Side-chain recognition between a minibinder and KhpA

A lone tyrosine is the only aromatic residue in this binding site on KhpA, an RNA-binding protein from Chloroflexota. Beside it lies a helical surface of aliphatic side chains, bordered by arginines and lysines.

The target sequence is: MRKLIEYIAQSLVDDPSAVEVREVRNDRSALALELHVAQDDFGKVIGRQGRVAKAMRTLLRAGGTREGRHTSLEIL

The starting design, a 79-residue minibinder, is: SNARKARIRAIIRRKTKRLLRRVIRILNGQDDEEAEEDEDEEEDGDGSVDEDQLSPEGKAAVHRTLDRLMVLYRIAQAQ

A model of the two together, with the target as the first chain:
């Protein structure tokens, strides 16, 4: 899931090389990710009314459900 | 060549954005589906209160979209 979130973000932004996803927690019960993007790309990964961020969190949750893990995504 | 690779990446980015927008539509469509399709059936709000703002069809569509994104990601990695 980390690599998929990274890939999606790279597709959304103008500076894909600045995209970084960190696993701040990765164990059997939980996967917590941080998404870092260039400042000028922040709005592109958040989206209008936060819709893009919610979509990415929804996809991450679906993947986590398959593995029985809780998930979180912070966008910084 | 760099031009050819850039064109392939643009196509892949476009397809990825379309799949992400499909997830956004799924999430928004639950509000619209509540107004129309729930008239004939029981609302599932009581049995699916937490994240179940989505119908069973909406949840399945999210999982299918995830699978398609994973395939597209693997194709992009092979480029």
């Amino acid at each position: 899931m980390r690599k998929l979130i990274e890939y999606i973000a790279q597709s959304l932004v103008d500076d894909p090389s600045a995209v970084e996803v960190r696993e701040v927690r990765n164990d059997r019960s939980a996967l917590a990710l941080e998404l870092h993007v260039a400042q000028d790309d922040f709005g592109k990964v958040i989206g209008r009314q936060g819709r893009v961020a919610k979509a990415m969190r929804t996809l991450l949750r679906a993947g986590g459900t398959r593995e029985g893990r809780h998930t979180s995504l912070e966008i910084l | 060549s760099n031009a050819r690779k850039a064109r392939i990446r643009a196509i892949i980015r476009r397809k990825t954005k379309r799949l992400l927008r499909r997830v956004i539509r799924i999430l928004n469509g639950q509000d619209d589906e509540e107004a129309e399709e729930d008239e004939d059936e029981e609302e599932d709000g009581d049995g699916s209160v937490d994240e179940d703002q989505l119908s069973p069809e909406g949840k399945a569509a999210v999982h299918r979209t995830l699978d398609r994104l994973m395939v597209l990601y693997r194709i992009a990695q092979a480029q």

The binder lays two helices, joined by a long acidic loop, across this surface, and both reach the target's tyrosine, Tyr7. All structures and binding outcomes described here come from computation, not measurement.

1. Changing binder leucine 20 to valine gives a mutant that ranks better than the starting design. In the first helix, leucine rests against target Ile8, Leu12 and Ala55, whereas valine only grazes Ile8, Val52 and Ala55. Target Ile8 exchanges binder Thr16 for Leu69, and binder Leu72 reaches Tyr7, so the smaller residue may let the second helix settle closer. The mutation is carried forward.

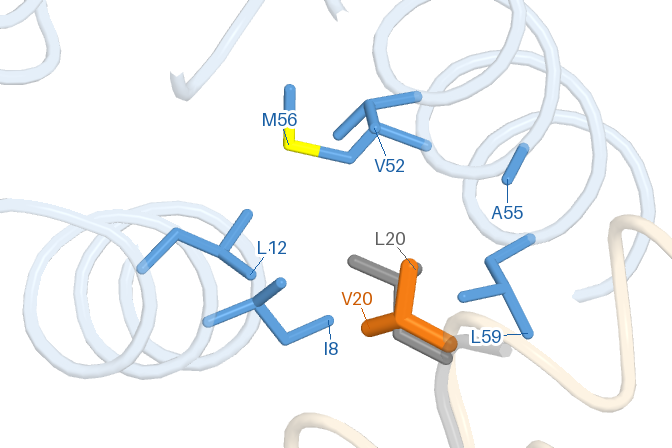
Leucine 20 to valine, with the old side chain gray, the new one orange, and target residues including Ile8, Leu12, Val52 and Ala55 blue. These views use one predicted model apiece and draw its polar contacts as dashes; the discussion ignores those that don't recur across predictions.

2. Mutating glutamate 51 to tyrosine in the binder's loop is predicted to strengthen binding further. In the best design so far, glutamate touches target Thr58; tyrosine extends this to Arg61 and Ala62. Its ring probably offers a broader surface to the alanine methyl group and the arginine's hydrocarbon stem. Tyr51 is kept alongside Val20.

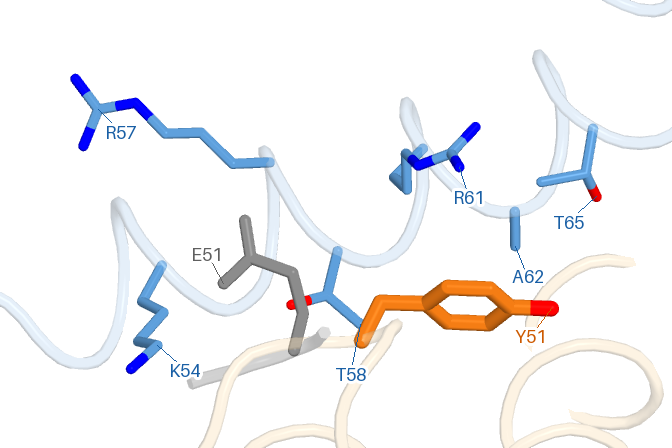
Glutamate 51 to tyrosine, near target Thr58, Arg61 and Ala62.

3. The mutation of leucine 27 to phenylalanine ranks far worse than the best design so far. Either side chain meets target Lys54 and Thr58 from the first helix, but binder Glu43 and Ser48 lose their backbone hydrogen bonds to target Arg51 and Lys54. The larger ring may displace the loop. Leucine stays.

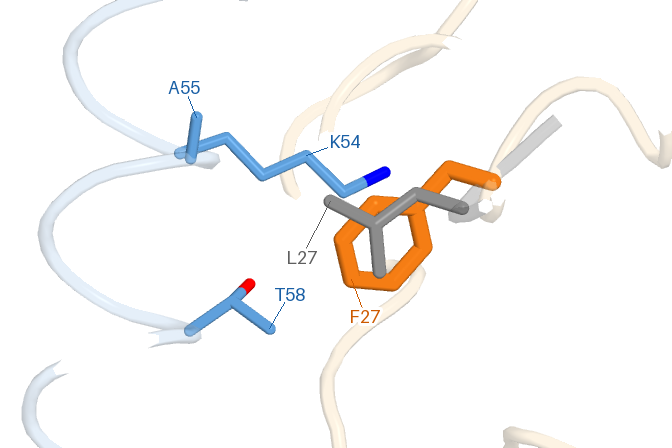
Leucine 27 to phenylalanine, beside target Lys54, Ala55 and Thr58.

4. Changing serine 48 to glutamine leaves the ranking about the same. This loop serine hydrogen-bonds to target Lys54 through both backbone and side chain, while glutamine merely brushes Arg51 and Lys54. Those bonds appear to add little, perhaps because water competes for them. The mutation is not kept.

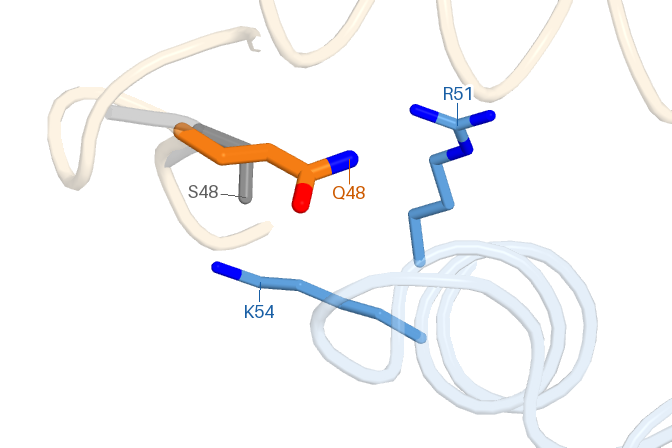
Serine 48 to glutamine, with target Arg51 and Lys54.

5. Mutating binder leucine 66 to arginine makes the design far less likely to bind, by the model. From the second helix, leucine nestles among target Met1, Leu59, Ala62 and Arg66. The mutant cannot be placed reliably, so its contacts are unknown, but burying a positive charge beside a target arginine is plausibly costly. Leucine remains.

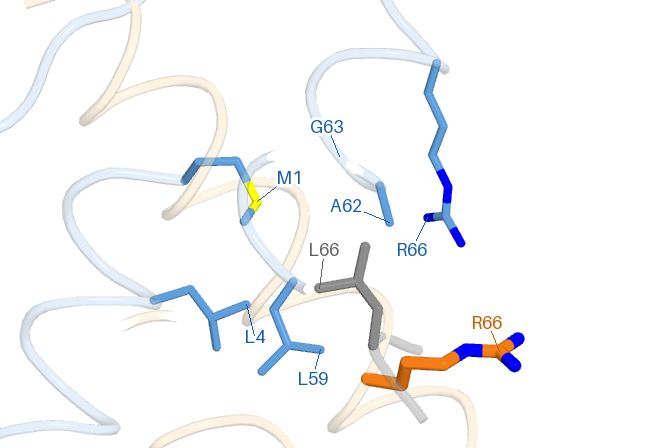
Leucine 66 to arginine, superimposed on the earlier design's pose among target Met1, Leu59, Ala62 and Arg66.

6. Shortening isoleucine 24 to valine has little effect on predicted binding. This first-helix position keeps its contact with target Arg51 and gives up Val52, which suggests that the extra reach of isoleucine is dispensable. The best design so far is unchanged.

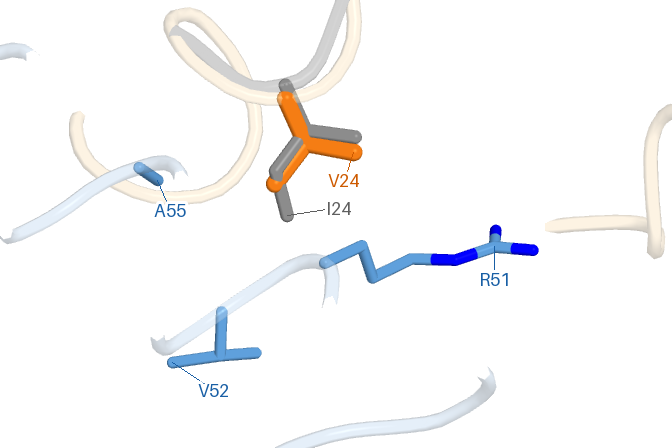
Isoleucine 24 to valine, facing target Arg51, Val52 and Ala55.

7. The glycine 45 to glutamine mutant ranks about level with the best design so far and is set aside. Glycine skims target Gln49 and Arg51, whereas glutamine finds no lasting partner, and binder Ser48 loses its backbone hydrogen bond to target Lys54. This stretch of loop seems peripheral to recognition.

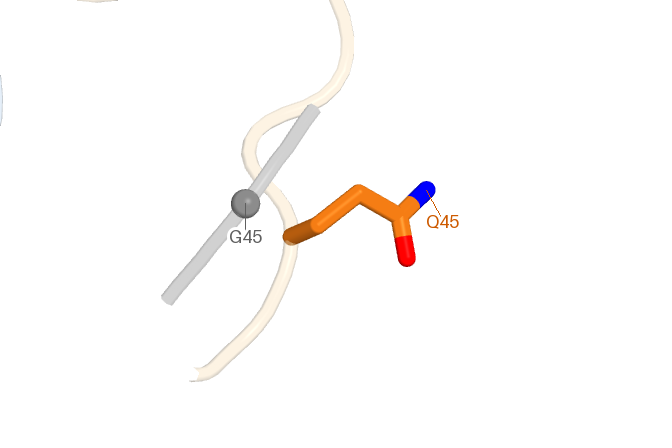
Glycine 45 to glutamine, with no target residue near enough to show.

8. Changing aspartate 50 to asparagine leaves the design about as likely to bind, by the model. Without its charge, this loop residue trades a salt bridge to target Lys54 for a faint contact. Binder Glu43 meanwhile gains a salt bridge with target Arg51, which may compensate. Aspartate is retained.

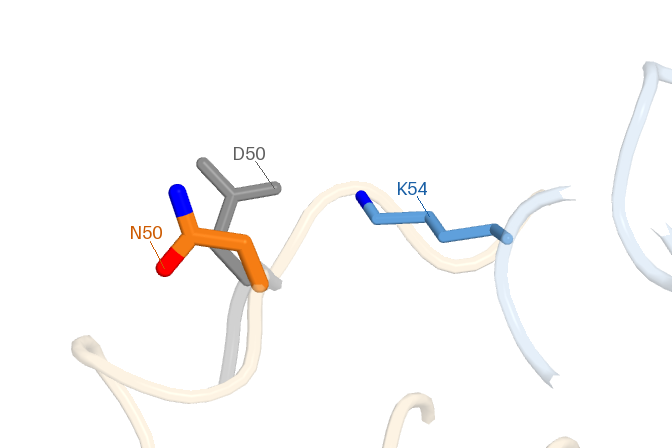
Aspartate 50 to asparagine, next to target Lys54.

9. Mutating tyrosine 73 to valine is predicted to weaken binding. Late in the second helix, tyrosine lies against target Lys3 and Tyr7, while valine meets Leu4 and Tyr7. Binder Ile12 gains contact with Tyr7, but binder Leu66 parts from target Met1, Leu69 from Ile8, and Glu43 from Arg51. The ring may help seat the whole helix, and it is kept.

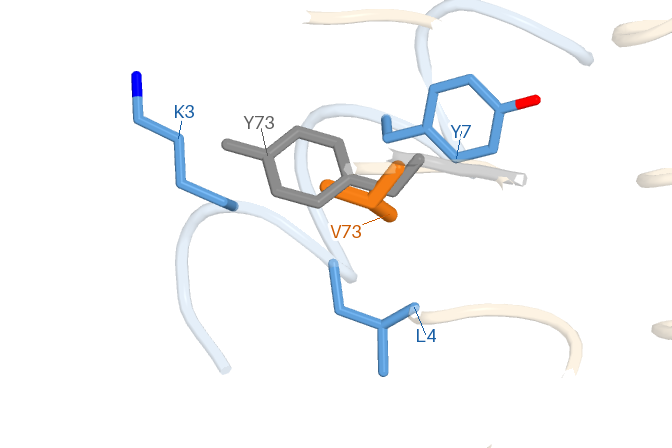
Tyrosine 73 to valine, with target Lys3, Leu4 and Tyr7.

10. The threonine 16 to asparagine mutant ranks far worse and is dropped. Threonine, in the first helix, hydrogen-bonds to target Tyr7 while fitting against Tyr7, Ile8 and Ser11. Asparagine preserves only the hydrogen bond. The binder shifts, making new contacts with target Leu12 and Ala55, but its Arg13 leaves Ser11 and its Val23 leaves Ala55. Threonine's compact, partly nonpolar shape apparently supplies something that the bond alone cannot.

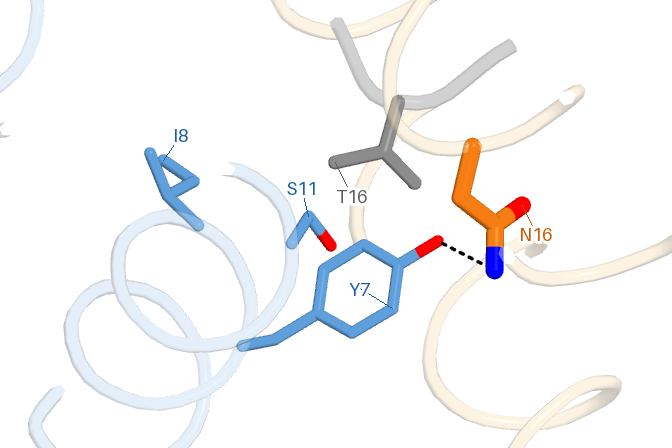
Threonine 16 to asparagine, among target Tyr7, Ile8 and Ser11.

11. Changing aspartate 67 to tryptophan is predicted to weaken binding greatly. Aspartate forms a salt bridge from the second helix to target Arg66, whereas tryptophan makes no persistent contact. Binder His63 also loses its hydrogen bonds to that arginine, so the carboxylate may hold it in place for a wider polar network. Aspartate stays.

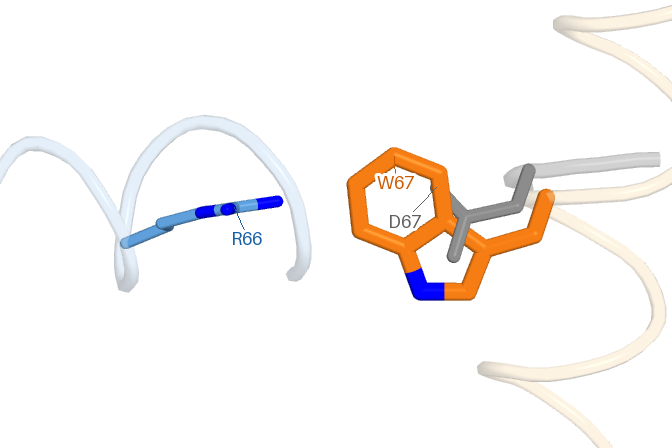
Aspartate 67 to tryptophan, beside target Arg66.

12. Mutating leucine 72 to methionine scarcely moves the ranking. Leucine, in the second helix, makes only glancing contact with target Tyr7. Flexible methionine lies more fully against the ring, while binder Glu43 loses its backbone hydrogen bond to target Arg51. The closer fit brings no evident net benefit and is not adopted.

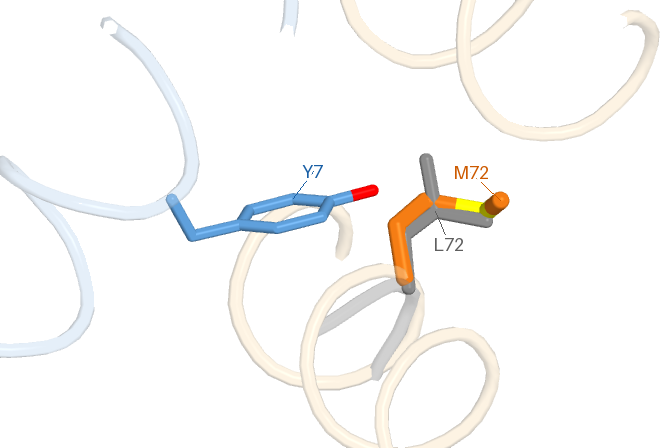
Leucine 72 to methionine, next to target Tyr7.

13. Shortening glutamate 43 to aspartate leaves predicted binding essentially unchanged. The backbone hydrogen bond from this loop residue to target Arg51 disappears, and no stable contact replaces it. That bond therefore looks expendable, and its loss alone is unlikely to explain the outcomes at binder positions 27 and 73. Glutamate remains.

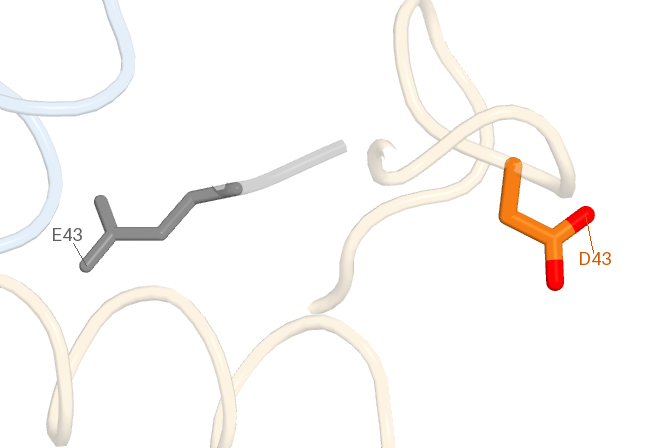
Glutamate 43 to aspartate, with the old binder overlaid on the new pose and no target residue close enough to draw.

14. With the mutation of binder leucine 66 to phenylalanine, the design is about as likely to bind, by the model. The ring keeps target Met1, Leu59 and Arg66 as neighbors and exchanges Ala62 for Leu4 and Gly63. Set beside the arginine mutant, this suggests a pocket that needs nonpolar character but allows some latitude in size. Leucine is retained.

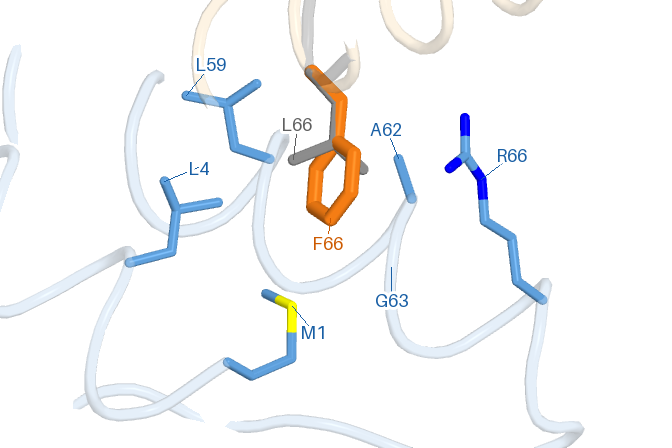
Leucine 66 to phenylalanine, among target Met1, Leu4, Leu59, Ala62, Gly63 and Arg66.

15. Changing valine 23 to histidine makes the design far less likely to bind, by the model. Valine sits against target Ala55, Thr58 and Leu59, and histidine holds none of them. Earlier in the first helix, binder Arg13 moves from target Ser11 to the Gln10 backbone, Val20 meets Ser11 and Leu12, and Thr16 loses its hydrogen bond to Tyr7. The larger, polar ring probably cannot fit and dislodges the helix, so valine stays.

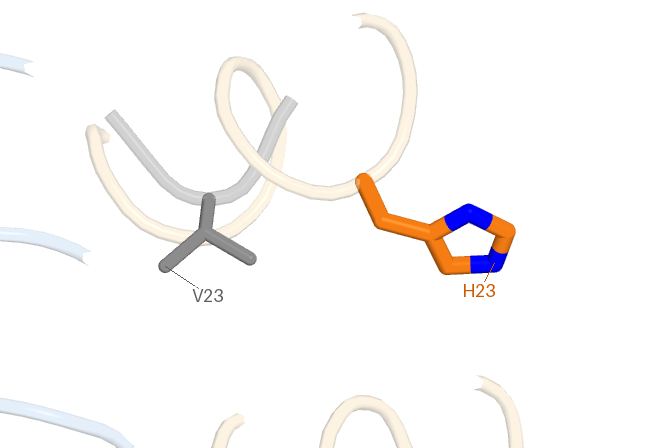
Valine 23 to histidine, with the old binder overlaid on the new pose and no target residue within drawing range.

16. The leucine 69 to phenylalanine mutant ranks far worse and is discarded. Leucine reaches from the second helix to target Ile8 and Leu59; phenylalanine keeps both and adds Leu4. Elsewhere, binder Ile12 gains target Tyr7 and binder Leu66 loses Met1. The contacts do not explain so large a fall, although crowding by the rigid ring is possible.

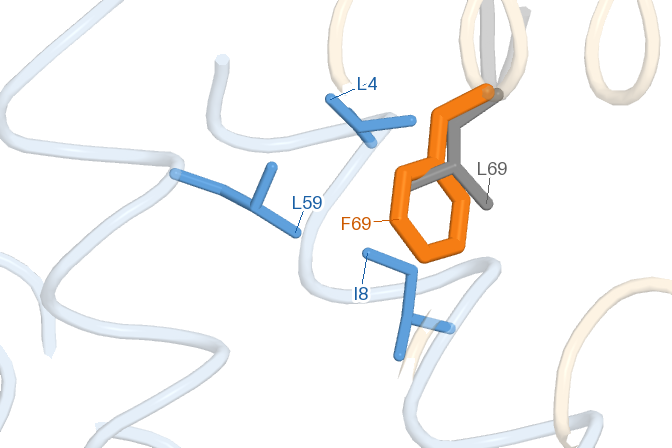
Leucine 69 to phenylalanine, facing target Leu4, Ile8 and Leu59.

17. Mutating isoleucine 24 to glutamate is predicted to leave binding much as it is. Like valine here, glutamate touches target Arg51 but not Val52, and binder Glu43 also loses its backbone bond to Arg51. No salt bridge appears, but the basic rim may make an acid tolerable. Isoleucine is kept.

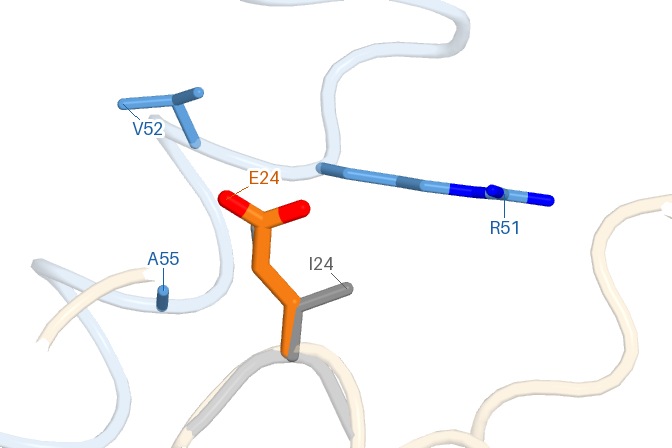
Isoleucine 24 to glutamate, with target Arg51, Val52 and Ala55.

18. The mutation of leucine 72 to proline ranks about the same and is not carried forward. Proline rests against target Tyr7, which leucine only grazes. Binder Ile12 gains a backbone hydrogen bond to Tyr7 as Glu43 loses its own to target Arg51. Proline usually disrupts helices, and its position toward the chain's end may limit the cost.

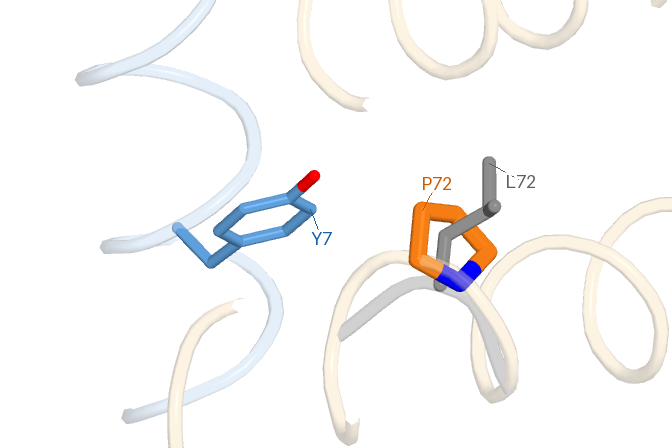
Leucine 72 to proline, beside target Tyr7.

19. Changing leucine 69 to serine is predicted to weaken binding sharply, and leucine remains. Serine touches target Leu4 in place of Ile8 and Leu59. The first helix gains some contacts, but binder Arg13 loses its hydrogen bond to the target's Val13 backbone and Thr16 no longer lies against Tyr7. A small polar residue probably leaves a gap; together with the phenylalanine mutant, this points to a space suited to leucine's size and shape.

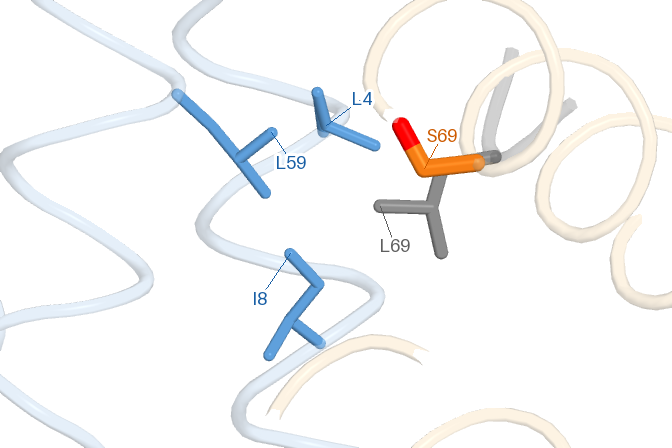
Leucine 69 to serine, near target Leu4, Ile8 and Leu59.

The best design overall is mutant 2, which combines leucine 20 to valine with glutamate 51 to tyrosine. It ranks far better than the start, and its interface is predicted with confidence.

Its sequence is: SNARKARIRAIIRRKTKRLVRRVIRILNGQDDEEAEEDEDEEEDGDGSVDYDQLSPEGKAAVHRTLDRLMVLYRIAQAQ

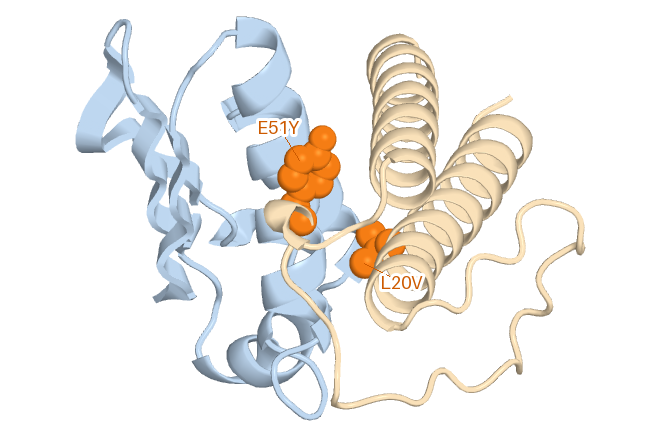
The final complex, with the target pale blue, the binder pale orange, and side chains that differ from the start as orange spheres.

The predictions favor a binder that covers KhpA's nonpolar surface with closely sized side chains. Binder Val23 suits target Ala55, Thr58 and Leu59, and binder Leu69 suits target Ile8 and Leu59. Valine is preferred to leucine at binder position 20, and leucine to phenylalanine at 27, while position 66 accepts leucine or phenylalanine. Tyrosines are favored at the margins, with binder Tyr51 against target Thr58, Arg61 and Ala62, and binder Tyr73 against target Lys3 and Tyr7.

Among polar residues, the predictions favor binder Thr16, which both hydrogen-bonds to target Tyr7 and fits against it, and binder Asp67, which joins His63 in holding target Arg66. Binder positions 24 and 72 and loop positions 43, 45, 48 and 50 tolerate the mutations tried. The changes to avoid, by the model, are histidine at 23, phenylalanine at 27 or 69, a positive charge at 66, a small side chain at 69 or 73, asparagine at 16, and a bulky aromatic in place of the acid at 67.